# Designing a nanobody against a Pseudomonas-group Rap1a domain from Pseudoxanthomonas

This site asks a binder to cover exposed backbone, nonpolar patches and charges of both signs at once. It lies on a Rap1a immunity protein domain-containing protein from Pseudoxanthomonas, where a proline-rich loop, a charged helix and the end of the chain come together. Every structure here, and every gain, loss or tie, is a computational estimate rather than a measurement.

Target sequence: MLAAMTVVDGACALTVADYEAQRDSADPEVRIAQGIYLLGLGNGFTYANAALATGGQRPLYCAPPKLALNEDNYRRIIDEALRKAREDGRVRDEEPVELFLLIGLSRTFPCA

Starting nanobody: EVQLVESGGGLVQAGGSLRLSCVASGITSSKSSMAWYRQPPGNERDWVATIGPYGTLYADSVKGRFTVSRDNAKNTLYLQMNSLEPEDTATYYCWDDKNKIWGQGTLVTVSS

Modelled complex:
């Protein structure tokens, strides 16, 4: 039960609602902490892509050479992915924003 | 056959401005991204800015000083460079993500 509560407490997930509240916070420390999280998340996807490519597998998205995204870039990618999903009526406040970063990266940097 | 041709490079004093153009011959799409890269003398090619359907992304070193834009009717990508510094000296390259091609480059030299 404790392990299940730890997973449910969402140390590994940031909801759309939480993301937007943090992004729009008047407190710069909240915005900085979110930026650090997003940079780590985006770097994680970058290394996962590199590992897939090295193993001869299809990557999650196809970054152009020497791409070096910062946290503001990741925010813009997330925000556009959310905007498009809202146009389709398919966003729920409880969904993990990490999914929308991956969707956004895939649309921004498509493979073939 | 798609080709990218950059223009607008030259010699400018520090603090000055330049506007680079990249004309694409052939099919480009507003649904795909285009980008500017630069290669300082004796160094590797670095990412500068990207524009796509989601908006614009900028490297930290140029944010606030450079603006990327595109005119889809003219198949032209622009880079407005303001407050130029000697460290901006480089050959600037256009990149088209759909076709995975580079332009020939245009040299920008910023003198102190």
């Amino acid at each position: 039960m404790l392990a299940a509560m730890t997973v449910v407490d969402g140390a590994c997930a940031l909801t759309v609602a939480d993301y937007e509240a943090q992004r729009d916070s008047a407190d710069p420390e909240v915005r900085i902490a979110q930026g650090i999280y997003l940079l780590g998340l985006g770097n994680g996807f970058t290394y996962a892509n590199a590992a897939l490519a090295t193993g001869g597998q299809r990557p999650l998205y196809c970054a152009p050479p020497k791409l070096a995204l910062n946290e503001d870039n990741y925010r813009r990618i997330i925000d556009e992915a959310l905007r498009k999903a809202r146009e389709d009526g398919r966003v729920r406040d409880e969904e993990p924003v990490e999914l929308f970063l991956l969707i956004g990266l895939s649309r921004t940097f498509p493979c073939a | 056959e798609v080709q990218l041709v950059e223009s607008g490079g030259g010699l400018v004093q520090a603090g000055g401005s330049l506007r680079l153009s990249c004309v694409a011959s052939g099919i480009t799409s507003s649904k795909s991204s285009m980008a500017w890269y630069r290669q300082p003398p004796g160094n590797e090619r670095d990412w500068v800015a990207t524009i796509g359907p989601y908006g614009t992304l900028y490297a930290d070193s140029v944010k606030g000083r450079f603006t990327v834009s595109r005119d889809n009717a003219k198949n032209t990508l622009y880079l407005q460079m303001n407050s130029l510094e000697p460290e901006d000296t480089a050959t600037y390259y256009c990149w088209d993500d759909k076709n995975k091609i580079w332009g020939q480059g245009t040299l920008v030299t910023v003198s102190s």

Numbering is sequential along each chain. Initially, the nanobody's framework and CDR3 cover the target loop around Pro65, while CDR2 follows the target helix from Asn73 to Glu80. Each round mutates the incumbent, the best nanobody so far.

## Round 1: Asp97→Asn

Asp97 in CDR3 only grazes target Pro64, Phe109 and Pro110. With Asn, the modelled interface improves, and this becomes the incumbent. Asn97 hydrogen-bonds to the backbone of target Cys62 and packs against Pro64. The amide probably fits because it can donate a hydrogen bond and brings no charge to a nonpolar patch.

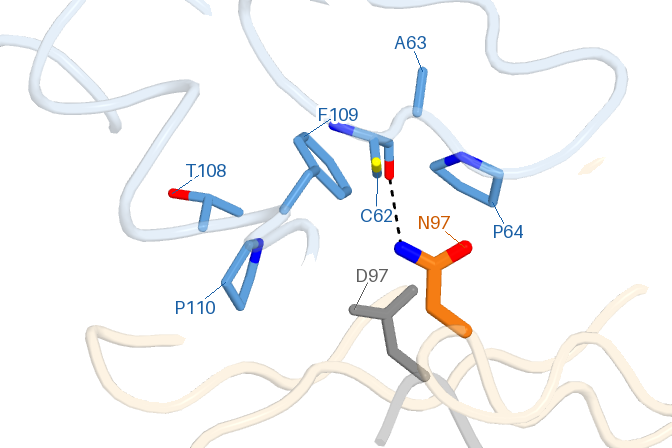
Asp97→Asn near Cys62 and Pro64, with the old side chain gray, the new one orange and target residues blue. Throughout, dashed lines are the polar contacts of just the one model drawn; the description keeps to bonds found in a majority of the models.

## Round 2: Gly55→Leu/Lys98→Arg

Neither Gly55 in CDR2 nor Lys98 in CDR3 has a steady target contact. The variant is expected to be a much stronger binder, and both mutations are kept. Leu55 rests on target Ile77 and Glu80, and binder Pro53 now packs against target Thr108. Arg98 makes no lasting contact, so covering the helix with leucine is the likelier cause, though it is not tested alone.

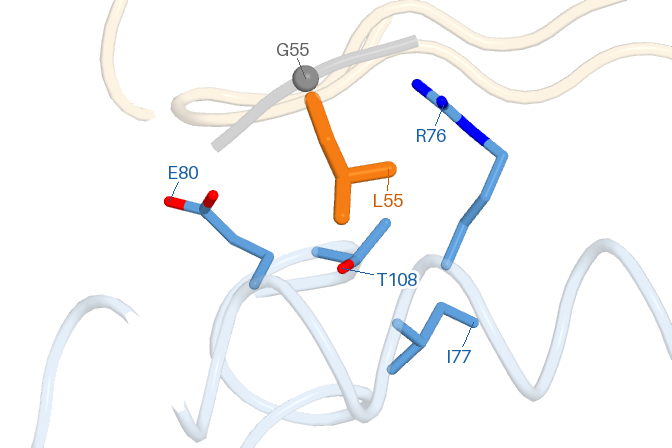
Gly55→Leu beside target Arg76, Ile77, Glu80 and Thr108.

## Round 3: Tyr54→Arg/Tyr58→Arg

In CDR2, Tyr54 lies against target Glu80 and Arg107, and the backbone of Tyr58 hydrogen-bonds to target Asn73. Predicted binding is essentially unchanged, so the incumbent stays. Arg58 keeps the backbone bond, which needs no particular side chain. Arg54 packs against target Glu80 and Lys84, but the positive charges of Arg83, Lys84 and Arg107 may cancel any attraction.

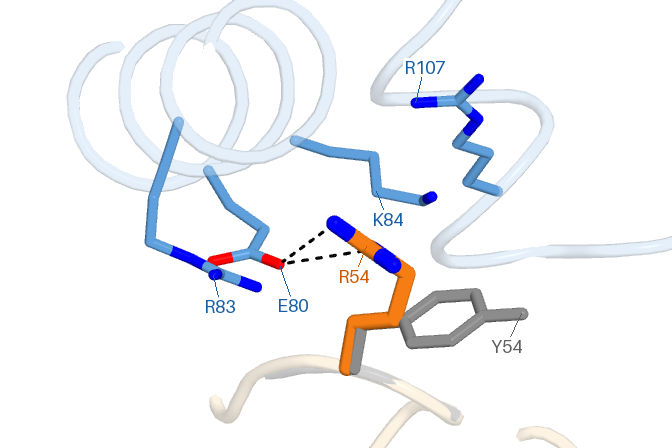
Tyr54→Arg among target Glu80, Arg83, Lys84 and Arg107.

## Round 4: Tyr54→Ser/Asn97→Asp

This round replaces the ring on target Glu80 and Arg107 and the amide bonded to target Cys62. The pair comes out behind in the prediction and is dropped. Ser54 hydrogen-bonds to Glu80 but gives up the ring's packing, and Asp97 loses the Cys62 bond. Undoing round 1 probably explains at least part of the loss.

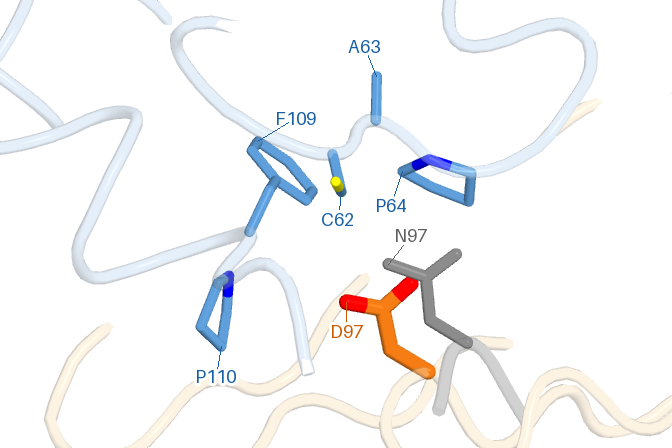
Asn97→Asp near target Cys62, Pro64, Phe109 and Pro110.

## Round 5: Leu55→Thr/Thr56→Asp/Tyr58→Phe

Leu55 covers target Ile77 and Glu80, while its CDR2 neighbours Thr56 and Tyr58 make backbone bonds to target Arg76 and Asn73. The modelled interface deteriorates, and the incumbent holds. Both backbone bonds survive, but Thr55 only brushes target Arg76 and Thr108. The shorter, more polar side chain seems unable to replace leucine's packing.

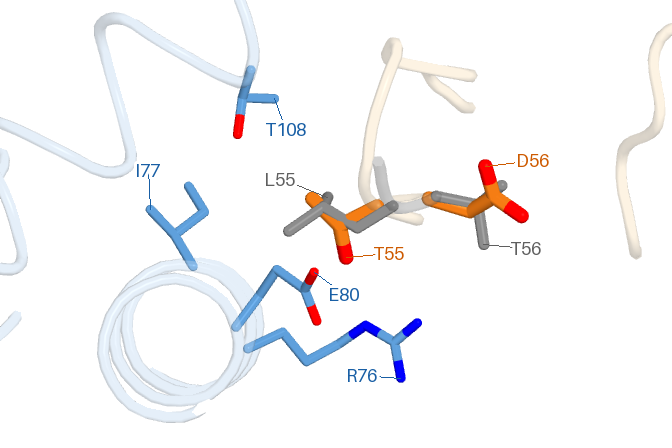
Leu55→Thr/Thr56→Asp with target Arg76, Ile77, Glu80 and Thr108.

## Round 6: Gly52→Asp/Leu55→Phe

Gly52 in CDR2 sits at the edge of contact with target Thr108, and Leu55 lies on the helix. Predicted binding is sharply reduced, and neither mutation is kept. No reliable complex emerges, so there are no new contacts to read. A confined carboxylate or an oversized ring could be responsible.

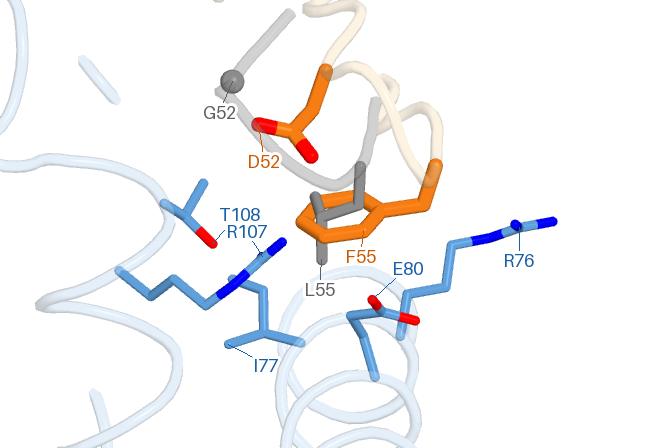
Gly52→Asp/Leu55→Phe near target Ile77, Glu80 and Thr108.

## Round 7: Leu57→Phe/Lys100→Tyr

Leu57 in CDR2 nestles among target Asn73, Ile77 and Phe109, while Lys100 in CDR3 scarcely reaches target Cys62. The variant is expected to be a weaker binder and is set aside. Tyr100 remains peripheral. Phe57 extends to target Leu69 and Thr108, but binder Trp47 loses Leu69, Thr50 loses Phe109 and Tyr58 loses its bond to Asn73. The ring appears to win room at its neighbours' expense.

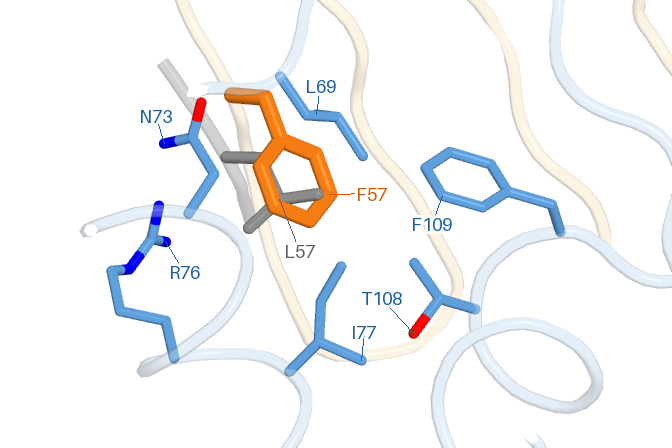
Leu57→Phe among target Leu69, Asn73, Ile77 and Phe109.

## Round 8: Thr56→Asp/Leu57→His

Thr56 supplies the backbone bond to target Arg76, and Leu57 reaches target Asn73, Ile77 and Phe109. This pair falls far behind in the prediction and is discarded. Its binding geometry is uncertain. Since Asp56 keeps its bond in round 5, a polar histidine in leucine's largely nonpolar niche is the stronger suspect.

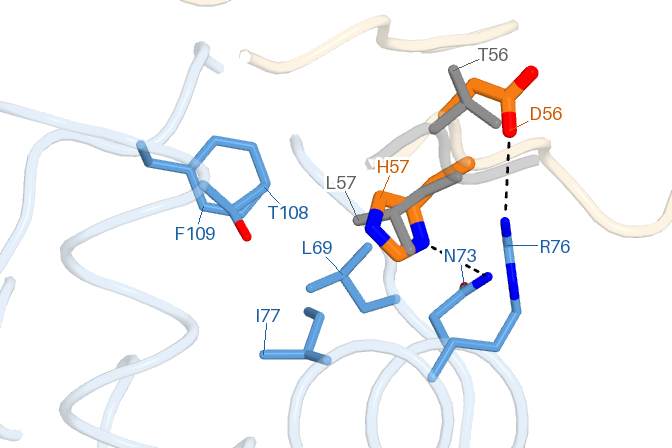
Thr56→Asp/Leu57→His near target Asn73, Arg76, Ile77 and Phe109.

## Round 9: Lys31→Arg/Pro53→Leu/Leu57→Arg

Lys31 in CDR1 skims target Pro110, Pro53 in CDR2 rests on target Thr108 and Pro110, and Leu57 sits against the helix and Phe109. The variant is expected to bind far more weakly, leaving the incumbent in place. It has no trustworthy placement on the target. Burying a charge at 57 is a plausible cause, but the other mutations may contribute.

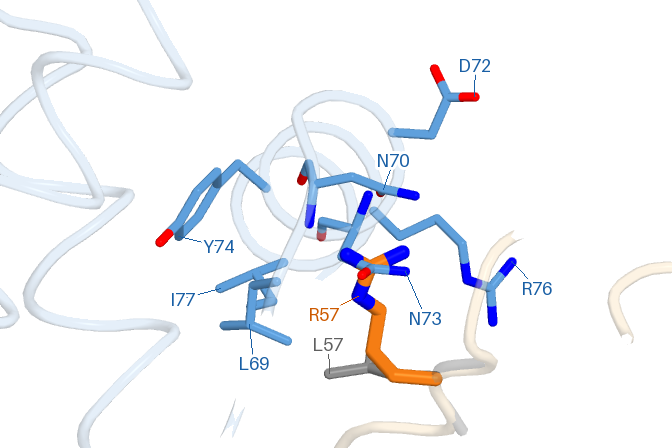
Leu57→Arg, with the variant laid onto the earlier design's pose, near target Asn73, Arg76 and Ile77.

## Round 10: Lys31→Ile/Leu55→Trp/Asn97→Val

Lys31 is marginal at target Pro110, whereas Leu55 covers target Ile77 and Asn97 bonds to target Cys62. The modelled interface deteriorates severely, and all three mutations are dropped. The prediction settles on no dependable arrangement. Valine cannot make the amide's hydrogen bond, and tryptophan may be too bulky at 55.

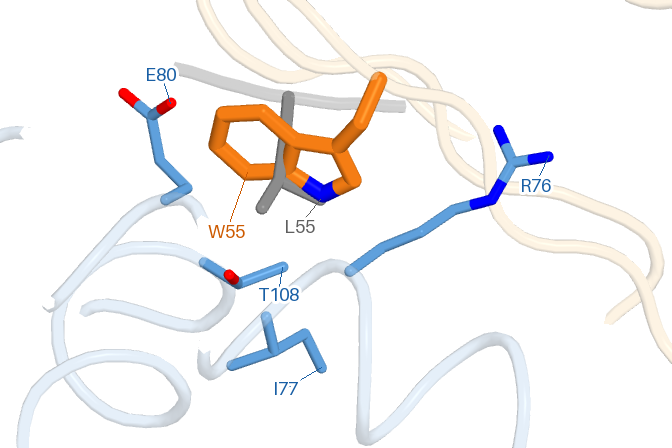
Leu55→Trp beside target Arg76, Ile77, Glu80 and Thr108.

## Round 11: Lys31→Ser/Pro53→Val/Lys100→Val

The two lysines lightly touch target Pro110 and Cys62, respectively, and Pro53 packs against target Thr108 and Pro110. Predicted binding is greatly reduced, so the incumbent remains. Ser31 stays marginal, and neither valine holds a steady contact. Losing proline's packing and rigidity may matter, though the three effects cannot be separated.

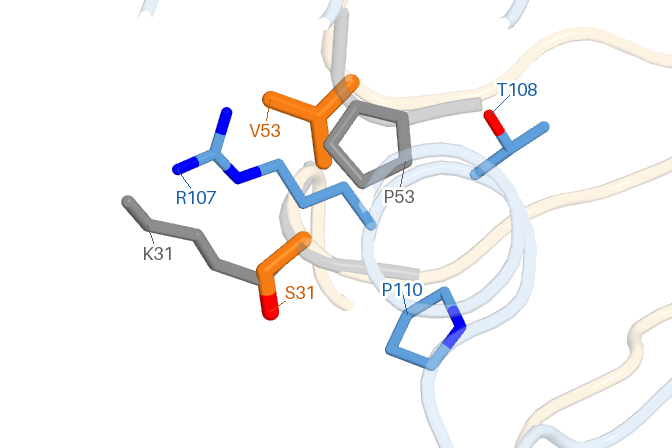
Lys31→Ser/Pro53→Val near target Arg107, Thr108 and Pro110.

## Round 12: Ser33→Gly

Ser33 in CDR1 makes only glancing contact with target Thr108 and Phe109. Glycine comes out behind in the prediction and is not kept. It has no steady contact, and binder Pro53 and Leu57 slip off Thr108 and Phe109, respectively. Serine may help support this corner, which a more flexible glycine would loosen.

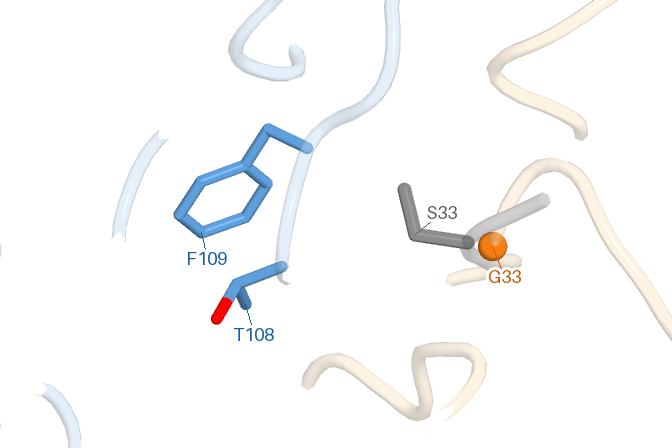
Ser33→Gly beside target Thr108 and Phe109.

## Round 13: Ser29→Val/Pro53→Asp/Tyr54→Arg

Ser29 in CDR1 has no lasting target contact, Pro53 meets target Thr108 and Pro110, and Tyr54 meets target Glu80 and Arg107. Predicted binding stays about level, and the incumbent is retained. Val29 remains unengaged, Asp53 approaches the like charge of Glu80, and Arg54 packs against Glu80 and the like-charged target Arg83. A new bond from binder Ser33 to the Thr108 backbone may compensate, but the contacts do not fully explain the tie. Proline is evidently not indispensable at 53.

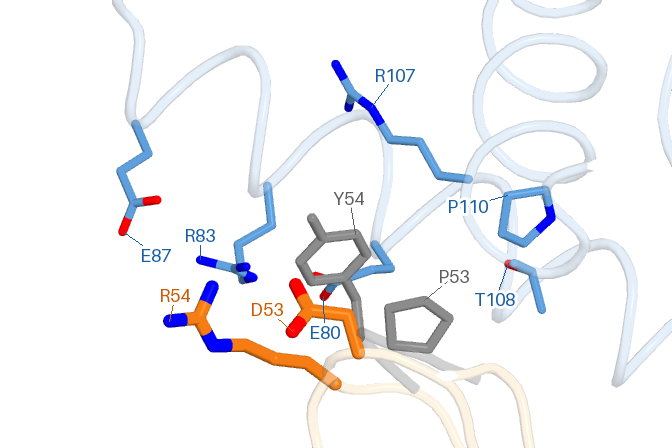
Pro53→Asp/Tyr54→Arg near target Glu80, Arg83, Arg107 and Thr108.

## Round 14: Leu55→Pro/Tyr58→Arg

Leu55 lies on target Ile77 and Glu80, and Tyr58 bonds through its backbone to target Asn73. The result is expected to be a much weaker binder and is dropped. Arg58 keeps its bond, as in round 3, which points toward the proline. Pro55 packs against target Arg76, Ile77 and Thr108 but may distort CDR2, since binder Thr50 and Pro53 lose Phe109 and Thr108. Binder Trp95 also leaves target Pro64.

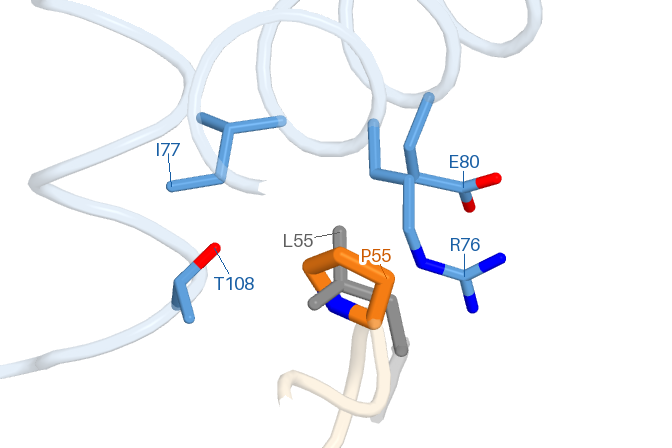
Leu55→Pro with target Arg76, Ile77, Glu80 and Thr108.

## Round 15: Gly52→Ser

Gly52 hardly reaches target Thr108. With serine, the modelled interface is about equally good, and the incumbent stands. Ser52 packs against Thr108 and binder Ser33 bonds to its backbone, while binder Pro53 and Leu57 lose packing at the target's chain end. A small side chain seems to trade one set of contacts for another.

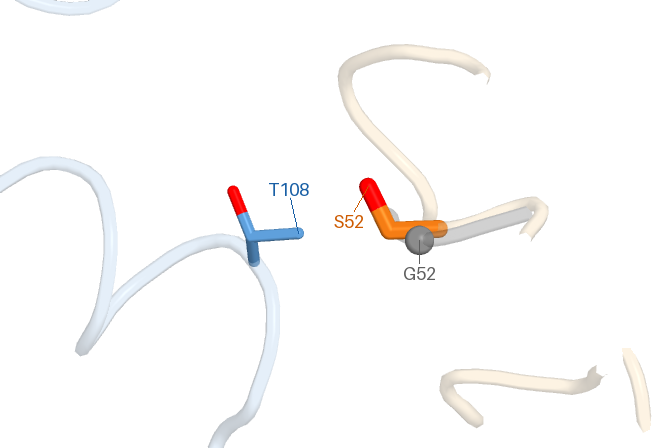
Gly52→Ser beside target Thr108.

## Round 16: Pro53→Gly/Leu57→Gln

Pro53 covers target Thr108 and Pro110, and Leu57 touches target Asn73, Ile77 and Phe109. The pair lands far behind in the prediction and is discarded. The nanobody shifts on the target, Gly53 has no steady contact, and binder Trp47, Thr50 and Tyr54 each lose packing. Gln57 hydrogen-bonds to Asn73, apparently a poor exchange for the lost nonpolar contacts.

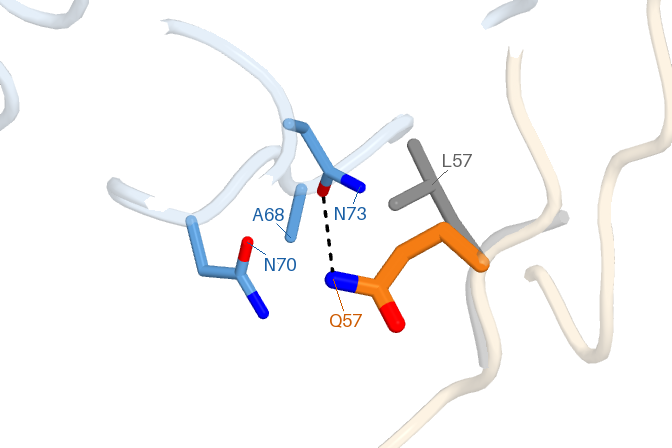
Leu57→Gln, with the old binder laid onto the new pose, near target Ala68, Asn70 and Asn73.

## Round 17: Thr28→Ile/Thr50→Ala/Tyr54→Arg

Thr28 in CDR1 has no steady contact, Thr50 in CDR2 rests on target Phe109, and Tyr54 lies against target Glu80 and Arg107. Predicted binding is improved, and all three mutations enter the incumbent. Ile28 stays unengaged, while Ala50 keeps Phe109 and binder Ser33 now packs there too. Arg54 forms a salt bridge with Glu80, although target Arg83 remains close. Arg54 lacks that bridge in the ties of rounds 3 and 13, so the gain may depend on its setting, perhaps on the smaller Ala50 letting CDR2 settle.

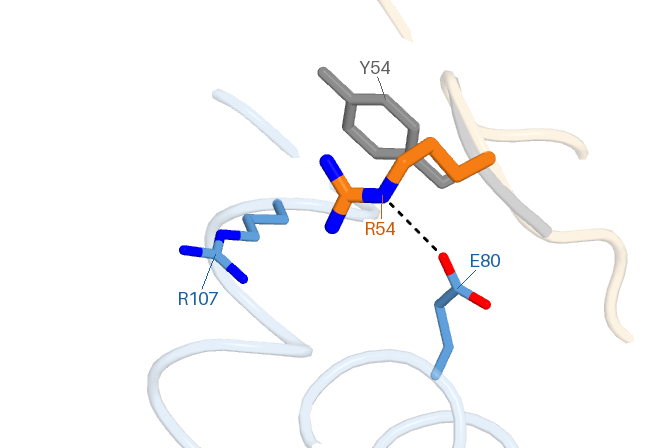
Tyr54→Arg beside target Glu80 and Arg107.

## The resulting design

The round 17 design is the best overall, with a confidently modelled interface and far better predicted binding than the start. It carries Thr28→Ile/Thr50→Ala/Tyr54→Arg/Gly55→Leu/Asp97→Asn/Lys98→Arg.

Final nanobody: EVQLVESGGGLVQAGGSLRLSCVASGIISSKSSMAWYRQPPGNERDWVAAIGPRLTLYADSVKGRFTVSRDNAKNTLYLQMNSLEPEDTATYYCWDNRNKIWGQGTLVTVSS

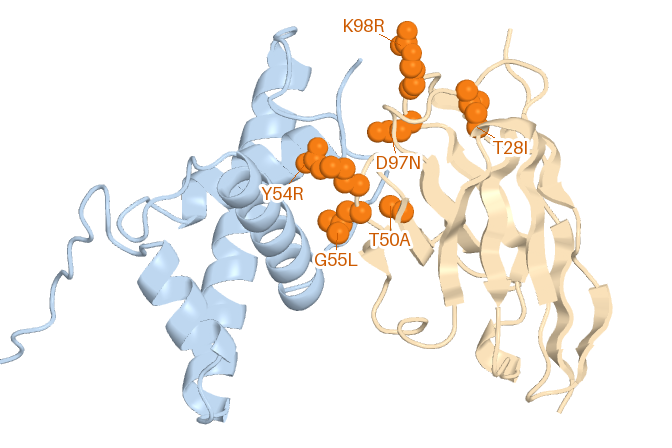
The whole final complex, with the target pale blue, the binder pale orange and side chains that differ from the start as orange spheres.

## What this target wants

Along the target loop, the predictions favor a neutral hydrogen-bond donor at binder position 97, with Asn reaching the Cys62 backbone. The surrounding support is never mutated, so its preferences are untested. Binder Tyr37, Trp47, Trp95 and Trp102 cover the target from Pro64 to Leu69, while Glu44, Asp60 and Lys63 pair with target Lys66, Asn70 and Asp72.

On the target helix, they favor medium-sized aliphatic side chains, with leucine at binder positions 55 and 57 flanking Ile77. Positions 56 and 58 bond through their backbones, and 58 tolerates arginine. Arginine at 54 looks useful when it bridges to target Glu80, amid otherwise positive neighbours. Near target Thr108 and Phe109, small residues suit the models: Ser33, Ala50, and Gly or Ser at 52, with Pro53 the safest choice beside them.

The predictions argue against Asp at 97 and Gly at 33, each tested alone against the preferred residue. With less certainty, because the mutations come in combinations, they also discourage aromatic or polar replacements at 55 and 57, proline at 55 and a carboxylate at 52.